The target is a thiol-disulfide isomerase from the FCB group, and the sequence used here may be only one domain of it. Enzymes of this kind make, break or rearrange disulfide bonds in other proteins.

Target sequence: MVLFFSVSLLGCKSTSDNLSWKENLDEALKTAQLENKTVLVNFTGSDWCIWCKRLNEEVFSKPEFAEYAEKNLVLVKIDFPREKEQTQETKFYNQQLAAQYKIEGYPTIVLLRKDGSQLGVTGYQEGGATSYVQHLQSFK

The binder is a nanobody, a single antibody domain that usually meets its target through three variable loops, CDR1, CDR2 and CDR3, held on a conserved framework.

Starting binder sequence: QVQLVESGGGLVQAGGSLRLSCAASGSLSEYNSMGWYRQAPGKQRELVAAIFNNGNIGYADSVKGRFTLSRDNAKNTVYLQMNSLKPEDTAVYYCNVLLNRFYWGQGTQVTVSS

A model of the two together, with the target as the first chain:
């Protein structure tokens, strides 16, 4: 007697895999202007920053964030890795951008209006994706 | 906590040279980057040159070919050799490192007279 079990990957869904994270702020601002959206700039250390990894796992990878972002945000990732390769041009660009926005730590989330003016600055928050979306909305 | 000590600024005539030094309290191999920014009166602070954790060095376009960044790991020190100086290079020069955050020195004045 052979039992066949259909393997269903329950809970193995990430709508965040469909999110587009840009690496260039000027491109993101152009898109935000055309689509009437806010720009979220994530200054992060993807392969070393523990709080950056928690923010990604607890918020950015969740469907509640993806649904909000698809309608409301243009996403920009400005990464400062220690082991992952980047071109010299990207490293220099990212550091110049961090100086422009006076970034002192990671993660730092900068919200920009479509005209490039700063709407707010935040970082890691406990409470998960739904709470974080409400937190982002408070900067209106 | 990272402490940074800059030296080597001063007054120089156009076409001249200066060498800036920045000694760090920690090992250079621990930093994601180390380098120099500058801020002229009424301008935003701009990245001039940095050595990154992969050993590569980047320069602002305005200084390429004139400035050279180097390091001495034994002394935990980076150097900025500034040649062919121009009046537009006049600024306060800040040493900077990136570790878990950005750390800044207090700055050293460079003045290039015409």
């Amino acid at each position: 007697m052979v039992l066949f079990f259909s393997v269903s990957l329950l809970g193995c869904k990430s709508t965040s895999d469909n999110l587009s994270w840009k690496e260039n702020l000027d491109e993101a601002l152009k898109t935000a202007q055309l689509e009437n959206k806010t720009v979220l700039v994530n200054f992060t250390g993807s392969d070393w920053c523990i709080w950056c990894k928690r923010l990604n796992e607890e918020v950015f990878s969740k469907p509640e964030f993806a649904e909000y972002a698809e309608k409301n945000l243009v996403l920009v990732k400005i990464d400062f890795p220690r082991e992952k390769e980047q071109t010299q041009e990207t490293k220099f660009y990212n550091q110049q951008l961090a100086a422009q926005y006076k970034i002192e730590g990671y993660p730092t989330i900068v919200l920009l209006r479509k005209d490039g003016s700063q709407l707010g600055v935040t970082g890691y928050q406990e409470g998960g994706a739904t709470s974080y979306v409400q937190h982002l909305q408070s900067f209106k | 906590q990272v402490q940074l000590v800059e030296s080597g600024g001063g007054l120089v005539q156009a076409g001249g040279s200066l060498r800036l030094s920045c000694a760090a309290s920690g090992s250079l191999s621990e930093y994601n980057s180390m380098g120099w920014y500058r801020q002229a009166p009424g301008k935003q602070r701009e990245l001039v040159a940095a050595i990154f954790n992969n050993g590569n060095i980047g320069y602002a376009d305005s200084v390429k070919g004139r400035f050279t960044l180097s390091r001495d790991n034994a002394k935990n020190t980076v150097y900025l050799q500034m040649n062919s100086l121009k009046p537009e290079d006049t600024a306060v020069y800040y040493c900077n490192v990136l570790l878990n955050r950005f750390y800044w020195g207090q700055g050293t004045q460079v003045t290039v007279s015409s």

Residues are numbered sequentially along each chain as shown, not by an antibody numbering scheme. Every structure and every change in binding described here was computed by a model judging predicted interfaces; nothing was measured.

The site on the target combines helical and loop surface. The helices offer Q88, K91, F92, Q95, Q96, A98, A99 and Q100, a mixture of polar side chains, one aromatic ring and small alanines. The loops offer W48, F80, P81, R82, I103, E104 and Y106, which add more aromatic surface and a positive charge at R82.

In the starting model, the binder's CDR1 placed S33 in a hydrogen bond with the target's Q95, while N32 bonded to the backbone of F80. In CDR2, F52 lay against K91, F92 and Q95, and N53 bonded to K91 and to the backbone of P81 and R82. In CDR3, L98 met F80 and Y106, and F102 met A98 and I103. The framework contributed too: Y37 bonded to Q95 and rested on A99, and L47 rested on F92.

A mutant edited by F52->W was predicted to bind the target far less strongly than the best design so far, which was still the starting design. F52 sat in CDR2, with its ring against the target's K91, F92 and Q95. Tryptophan is also aromatic but bulkier, and the model found no dependable placement for the mutant. The extra size may have been too much for the space F52 filled. The starting design was kept.

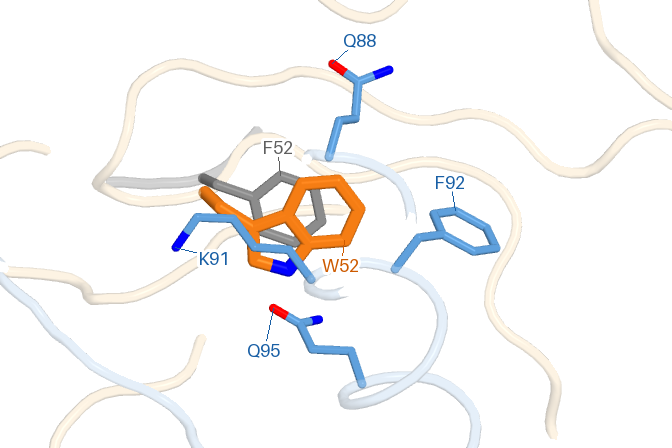
Close-up of F52->W laid onto the earlier design's pose, with the old side chain in gray, the new one in orange and the target's Q88, K91, F92 and Q95 in blue. Here and below, any dashes link polar atoms that lie close in one sampled model; the text counts only contacts that most of the models share.

With F52->N introduced at the same CDR2 position, the computed affinity of the binder for the target fell sharply. The phenylalanine had offered a broad nonpolar face to the target's F92 and its neighbors K91 and Q95. Asparagine is smaller and polar, so it probably could not replace that nonpolar contact, and again no reliable pose emerged. The substitution was dropped.

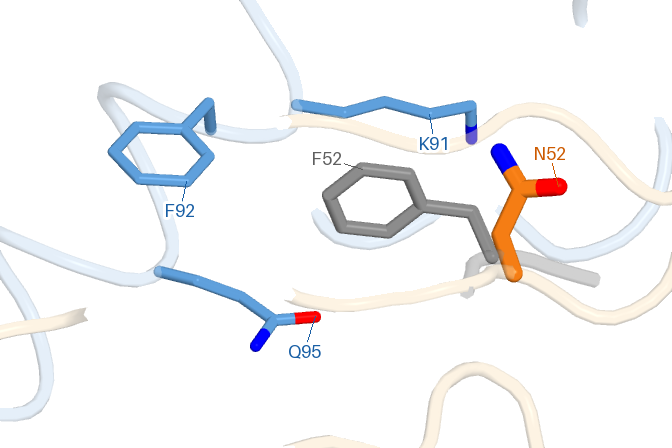
Close-up of F52->N laid onto the earlier design's pose, with the target's K91, F92 and Q95.

S33->G, a substitution in CDR1, was predicted to weaken affinity for the target severely. The serine side chain had made a hydrogen bond to the target's Q95. Glycine has no side chain with which to make one, and that loss is a likely contributor to the result, though the model gave no trustworthy pose from which to check it. S33 stayed in the best design so far.

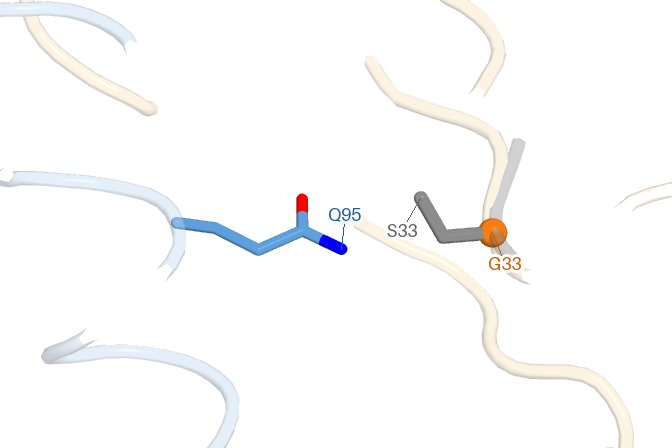
Close-up of S33->G, with the target's Q95.

A mutant edited by N100->R was predicted to bind the target less strongly. N100 lay in CDR3, only grazing the target's W48, R82, G105 and Y106. Arginine brought a long, positively charged side chain close to R82, which is also positive, so repulsion between like charges may have played a part. The mutant's own contacts could not be read with confidence. N100 was retained.

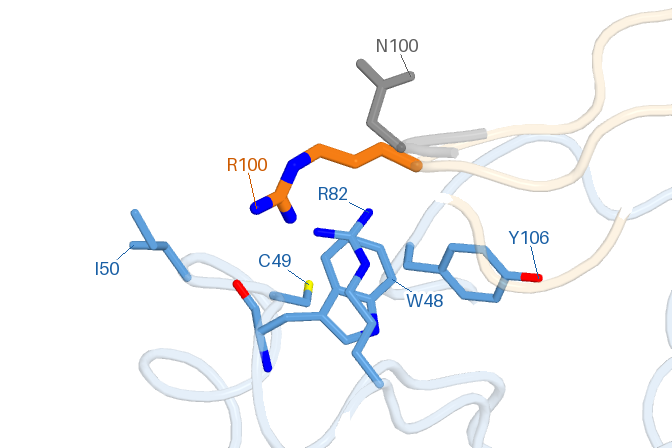
Close-up of N100->R laid onto the earlier design's pose, with the target's W48, C49, I50, R82 and Y106.

With G58->N introduced in CDR2, the modelled affinity of the binder for the target dropped steeply. G58 had come near the target's Q88 and F92 without making a substantial contact with either. Asparagine added a side chain where glycine had none, and crowding against the helix is a reasonable suspicion. With no settled pose for the mutant, it remains only that. The glycine was kept.

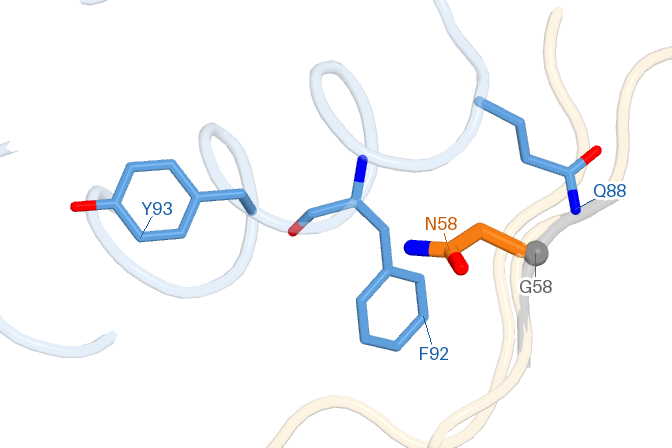
Close-up of G58->N laid onto the earlier design's pose, with the target's Q88, F92 and Y93.

I57->V, also in CDR2, was predicted to leave affinity for the target about as it was. The binder's I57 had used its backbone, not its side chain, to hydrogen-bond with the target's Q88, and V57 made the same bond. Isoleucine and valine are both nonpolar and similar in shape, so an exchange that preserved the contact plausibly changed little. With no gain to justify it, the substitution was not carried forward.

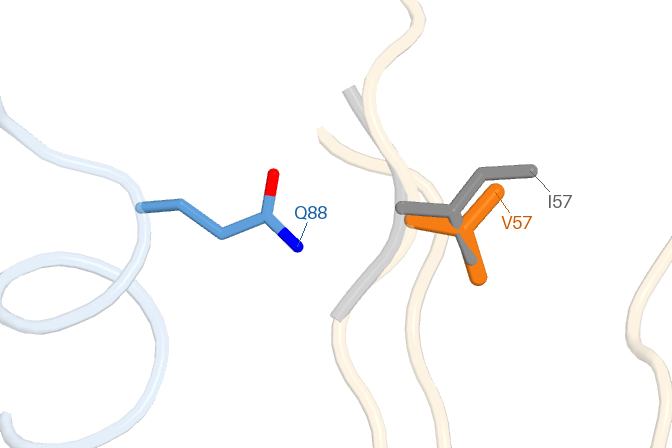
Close-up of I57->V, with the target's Q88.

A mutant edited by F52->P was predicted to bind the target far less strongly than the best design so far. This returned to the CDR2 residue that covered K91, F92 and Q95 on the target. Proline is nonpolar, but it is smaller than phenylalanine and lacks an aromatic ring, so it probably covered less of that surface. No firm pose was found, and F52 remained in place.

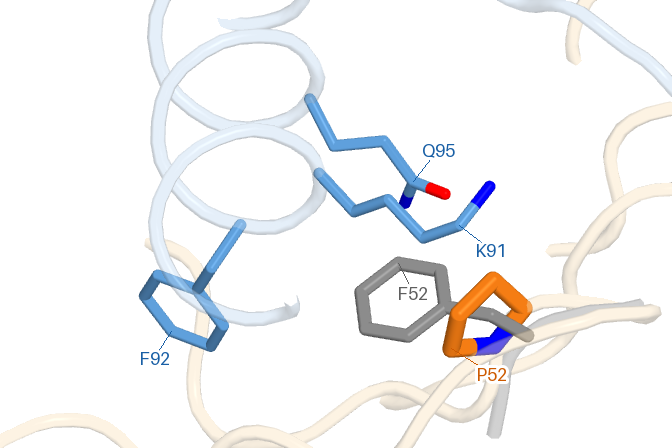
Close-up of F52->P laid onto the earlier design's pose, with the target's K91, F92 and Q95.

With N56->E introduced in CDR2, the expected affinity of the binder for the target rose. N56 had only skimmed the target's Q88, whereas E56 rested firmly against it. Glutamate is longer than asparagine, and the added reach probably allowed the fuller contact. This mutant became the best design so far, so E56 was present in the designs that followed.

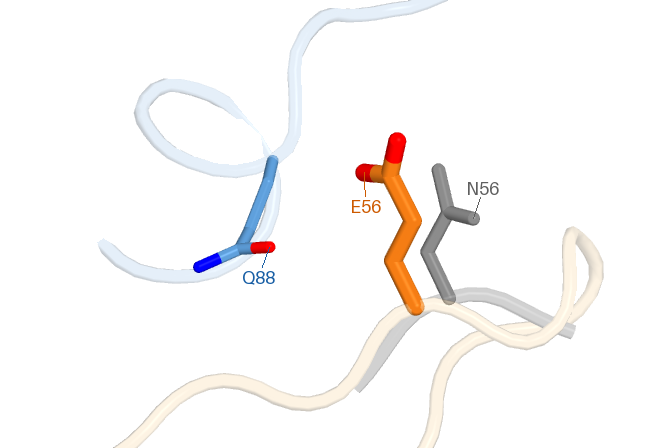
Close-up of N56->E, with the target's Q88.

F52->E, tried in the new background, was predicted to weaken affinity for the target drastically. In the model carrying E56, the binder's F52 touched Q88 as well as K91, F92 and Q95. Glutamate could in principle attract the positive K91, but it would also put a negative charge beside the nonpolar ring of F92. Losing the phenylalanine's nonpolar surface probably cost more than any such attraction returned. The mutant yielded no credible pose and was discarded.

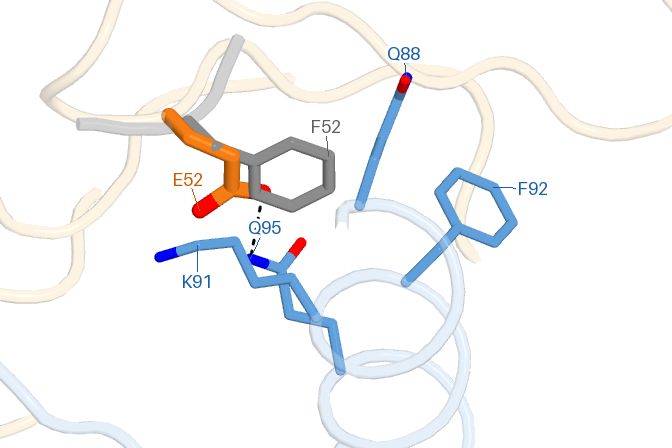
Close-up of F52->E, with the target's Q88, K91, F92 and Q95.

A mutant edited by F52->L was predicted to bind the target far less strongly. Leucine, unlike glutamate, kept the CDR2 position nonpolar, which makes this a useful comparison. It is smaller than phenylalanine and has no flat ring to set against Q88, K91, F92 and Q95, so nonpolar character alone was apparently not enough. The model could not place this mutant with confidence either, and F52 was kept.

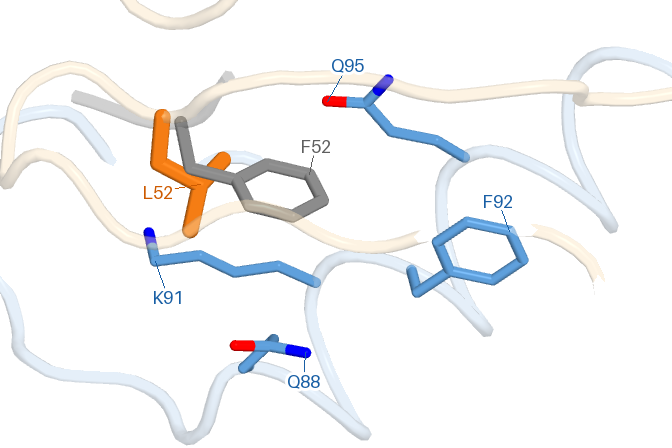
Close-up of F52->L laid onto the earlier design's pose, with the target's Q88, K91, F92 and Q95.

With F52->V introduced, the predicted affinity of the binder for the target again fell by a large margin. Valine is nonpolar like leucine but smaller still, leaving even less side chain to cover the same four target residues. The inference is the same: this CDR2 position seemed to need the size and aromatic ring of phenylalanine together. No convincing pose was obtained, and the best design so far was unchanged.

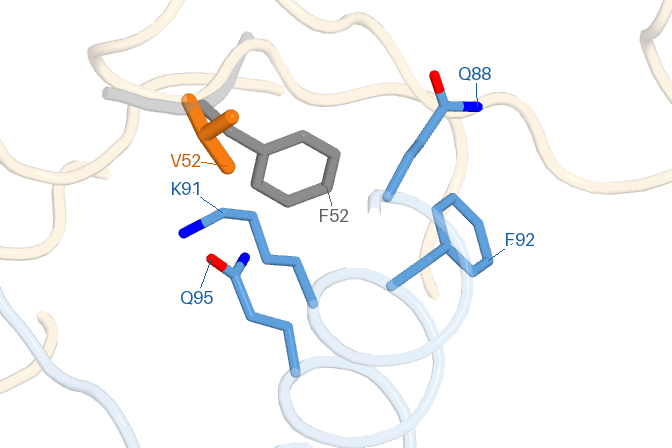
Close-up of F52->V laid onto the earlier design's pose, with the target's Q88, K91, F92 and Q95.

N100->Y, in CDR3, was predicted to improve affinity for the target. In the best design so far, N100 rested on the target's W48. Y100 kept that contact and added one with R82. Tyrosine is larger and aromatic, which suits it to lying against both a tryptophan ring and the long side chain of an arginine, and it brings no positive charge of its own. The mutant was adopted, and Y100 joined E56 in the best design so far.

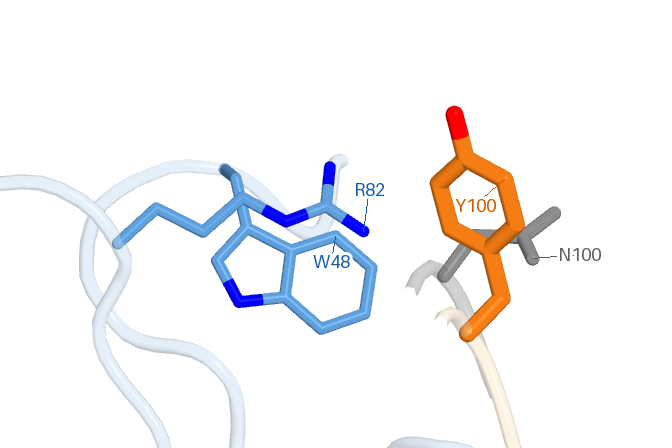
Close-up of N100->Y, with the target's W48 and R82.

A mutant edited by S33->Q was predicted to bind the target far less strongly. The CDR1 serine was still hydrogen-bonded to the target's Q95. Glutamine can also form hydrogen bonds, but it is much longer, so size may have been the difficulty. Taken with the glycine result, this suggests that the position favored a side chain both small and polar. No stable pose supported the mutant, and S33 was kept.

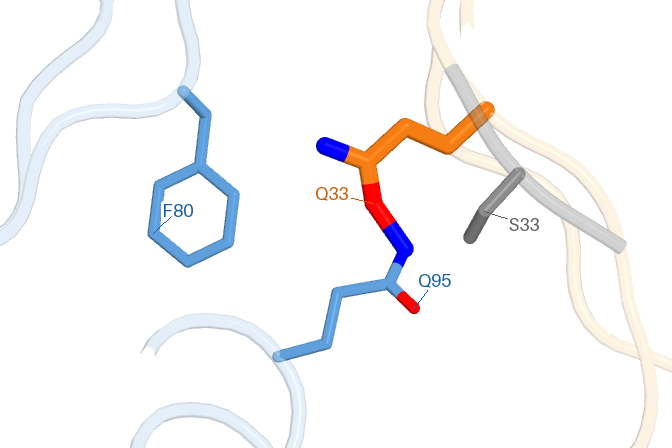
Close-up of S33->Q, with the target's F80 and Q95.

With Y100->M introduced, the computed affinity of the binder for the target fell. M100 still met W48 but no longer met R82, the contact that had appeared with the tyrosine in CDR3. Methionine is nonpolar and fairly long but not aromatic, which probably made it a poorer partner for the arginine. Elsewhere, the binder's F52 lost its contact with Q88. Y100 stayed in the best design so far.

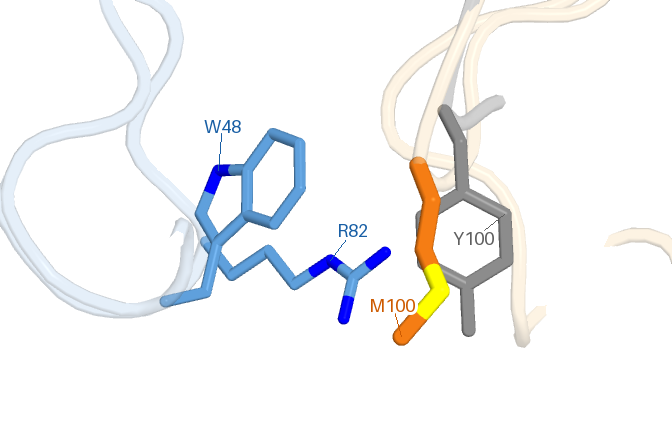
Close-up of Y100->M, with the target's W48 and R82.

N53->T, in CDR2, was predicted to weaken affinity for the target. By this stage N53 made only slight contact with P81, R82 and K91, having lost the hydrogen bonds of the starting model; T53 kept only a light touch on K91. Other parts of the binder shifted as well. N32 gained a hydrogen bond to R82, while R101 lost one to the backbone of E104. These mixed changes do not clearly explain the drop. The substitution was rejected.

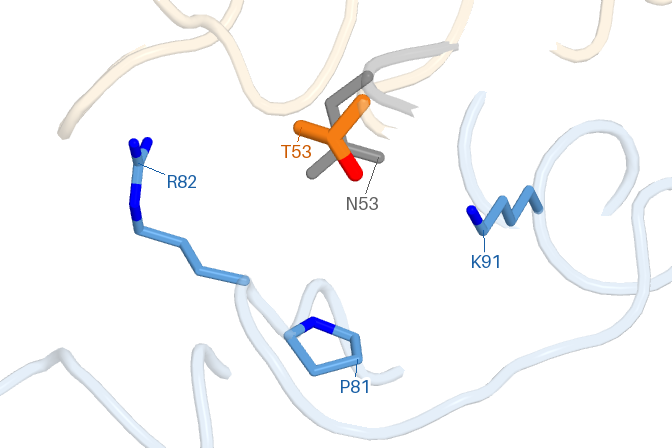
Close-up of N53->T, with the target's P81, R82 and K91.

A mutant edited by L98->F was predicted to bind the target more strongly. In CDR3, L98 had rested on F80 and Y106; F98 kept F80 and exchanged Y106 for Q95. Around it, the binder's F102 gained contacts with Q95 and A99, and the backbone of Y100 bonded to Y106. In return, F52 lost Q95 and R101 lost its bond to the backbone of E104. The larger, aromatic side chain probably helped by filling more of the space beside F80. This mutant became the best design so far.

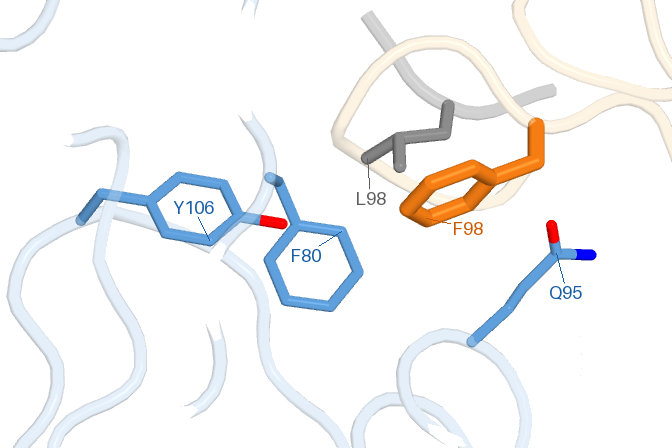
Close-up of L98->F, with the target's F80, Q95 and Y106.

With F98->T introduced, the modelled affinity of the binder for the target fell a long way. The small, polar threonine lost F80 and only brushed Q95. The damage reached CDR2, where F52 let go of Q88 and F92, and E56 let go of Q88. New contacts from A60 to F92 and from F102 to I103 did not make up for this. Too little nonpolar bulk at position 98 is the likeliest cause. F98 was kept.

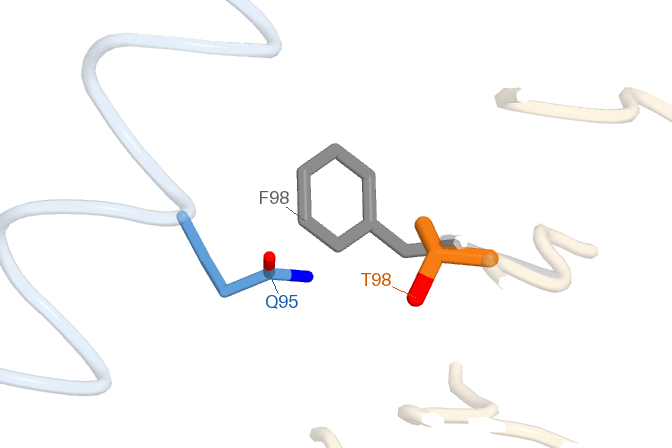
Close-up of F98->T, with the old binder laid onto the new pose and the target's Q95 drawn.

L99->D, in CDR3, was predicted to improve affinity for the target. Neither L99 nor D99 made a steady contact with the target in these models, so the benefit cannot be traced to a direct interaction. The one recorded change nearby was that the binder's Y100 regained its contact with R82. Aspartate's negative charge may favor the general neighborhood of that positive residue, but the contacts do not establish this. The mutant replaced the best design so far.

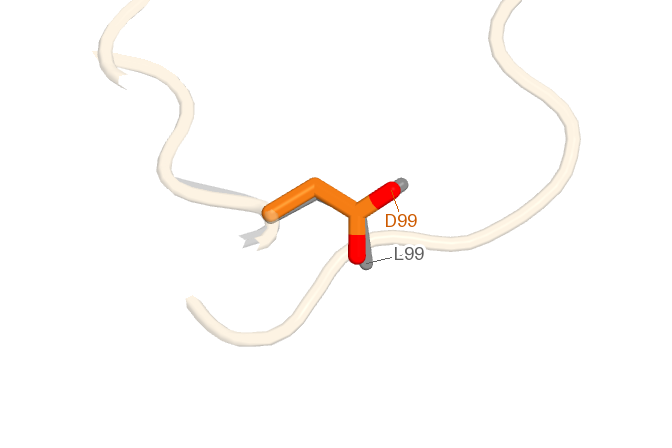
Close-up of L99->D, with no target residue close enough to be drawn.

That mutant was the overall best. It carried N56->E, L98->F, L99->D and N100->Y together, and was predicted to bind far more strongly than the starting design, with a confident modelled interface.

Final binder sequence: QVQLVESGGGLVQAGGSLRLSCAASGSLSEYNSMGWYRQAPGKQRELVAAIFNNGEIGYADSVKGRFTLSRDNAKNTVYLQMNSLKPEDTAVYYCNVFDYRFYWGQGTQVTVSS

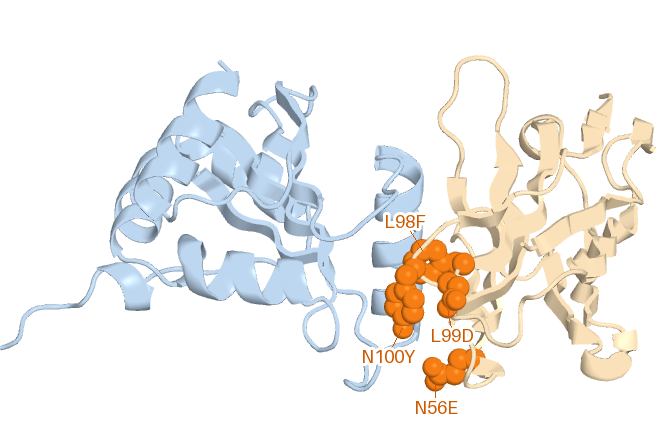
The whole final complex, with the target in pale blue, the binder in pale orange and the side chains that differ from the start as orange spheres.

What this target appears to want, as far as the predictions go, is aromatic surface in a few places and small or polar side chains in others. Position 52 in CDR2 carried the clearest demand. Its phenylalanine covered Q88, K91 and F92 in the final model, and larger, smaller, polar, charged and nonaromatic replacements were all predicted to be far worse. The predictions favor leaving it alone.

CDR3 supplied the other aromatic contacts. At position 98, phenylalanine was favored over leucine, and threonine fared very poorly; the ring lay against F80 and Q95. At position 100, tyrosine was favored over asparagine and methionine, reaching W48, F80, R82 and Y106 in the final model. A positive charge there is best avoided, given R82 nearby. F102, which was never varied, rested on Q95, A98 and A99.

The polar positions called for more restraint. At position 33 the predictions favor serine, small enough to fit and able to hydrogen-bond with Q95; glycine and glutamine both failed badly. At position 56, glutamate was favored for its contact with Q88. Position 58 is best left as glycine, while position 57 tolerated valine because its contact came from the backbone. Asparagine was preferred to threonine at position 53, and aspartate to leucine at position 99, but the contacts explain neither preference well, so both are weaker guides for a new design.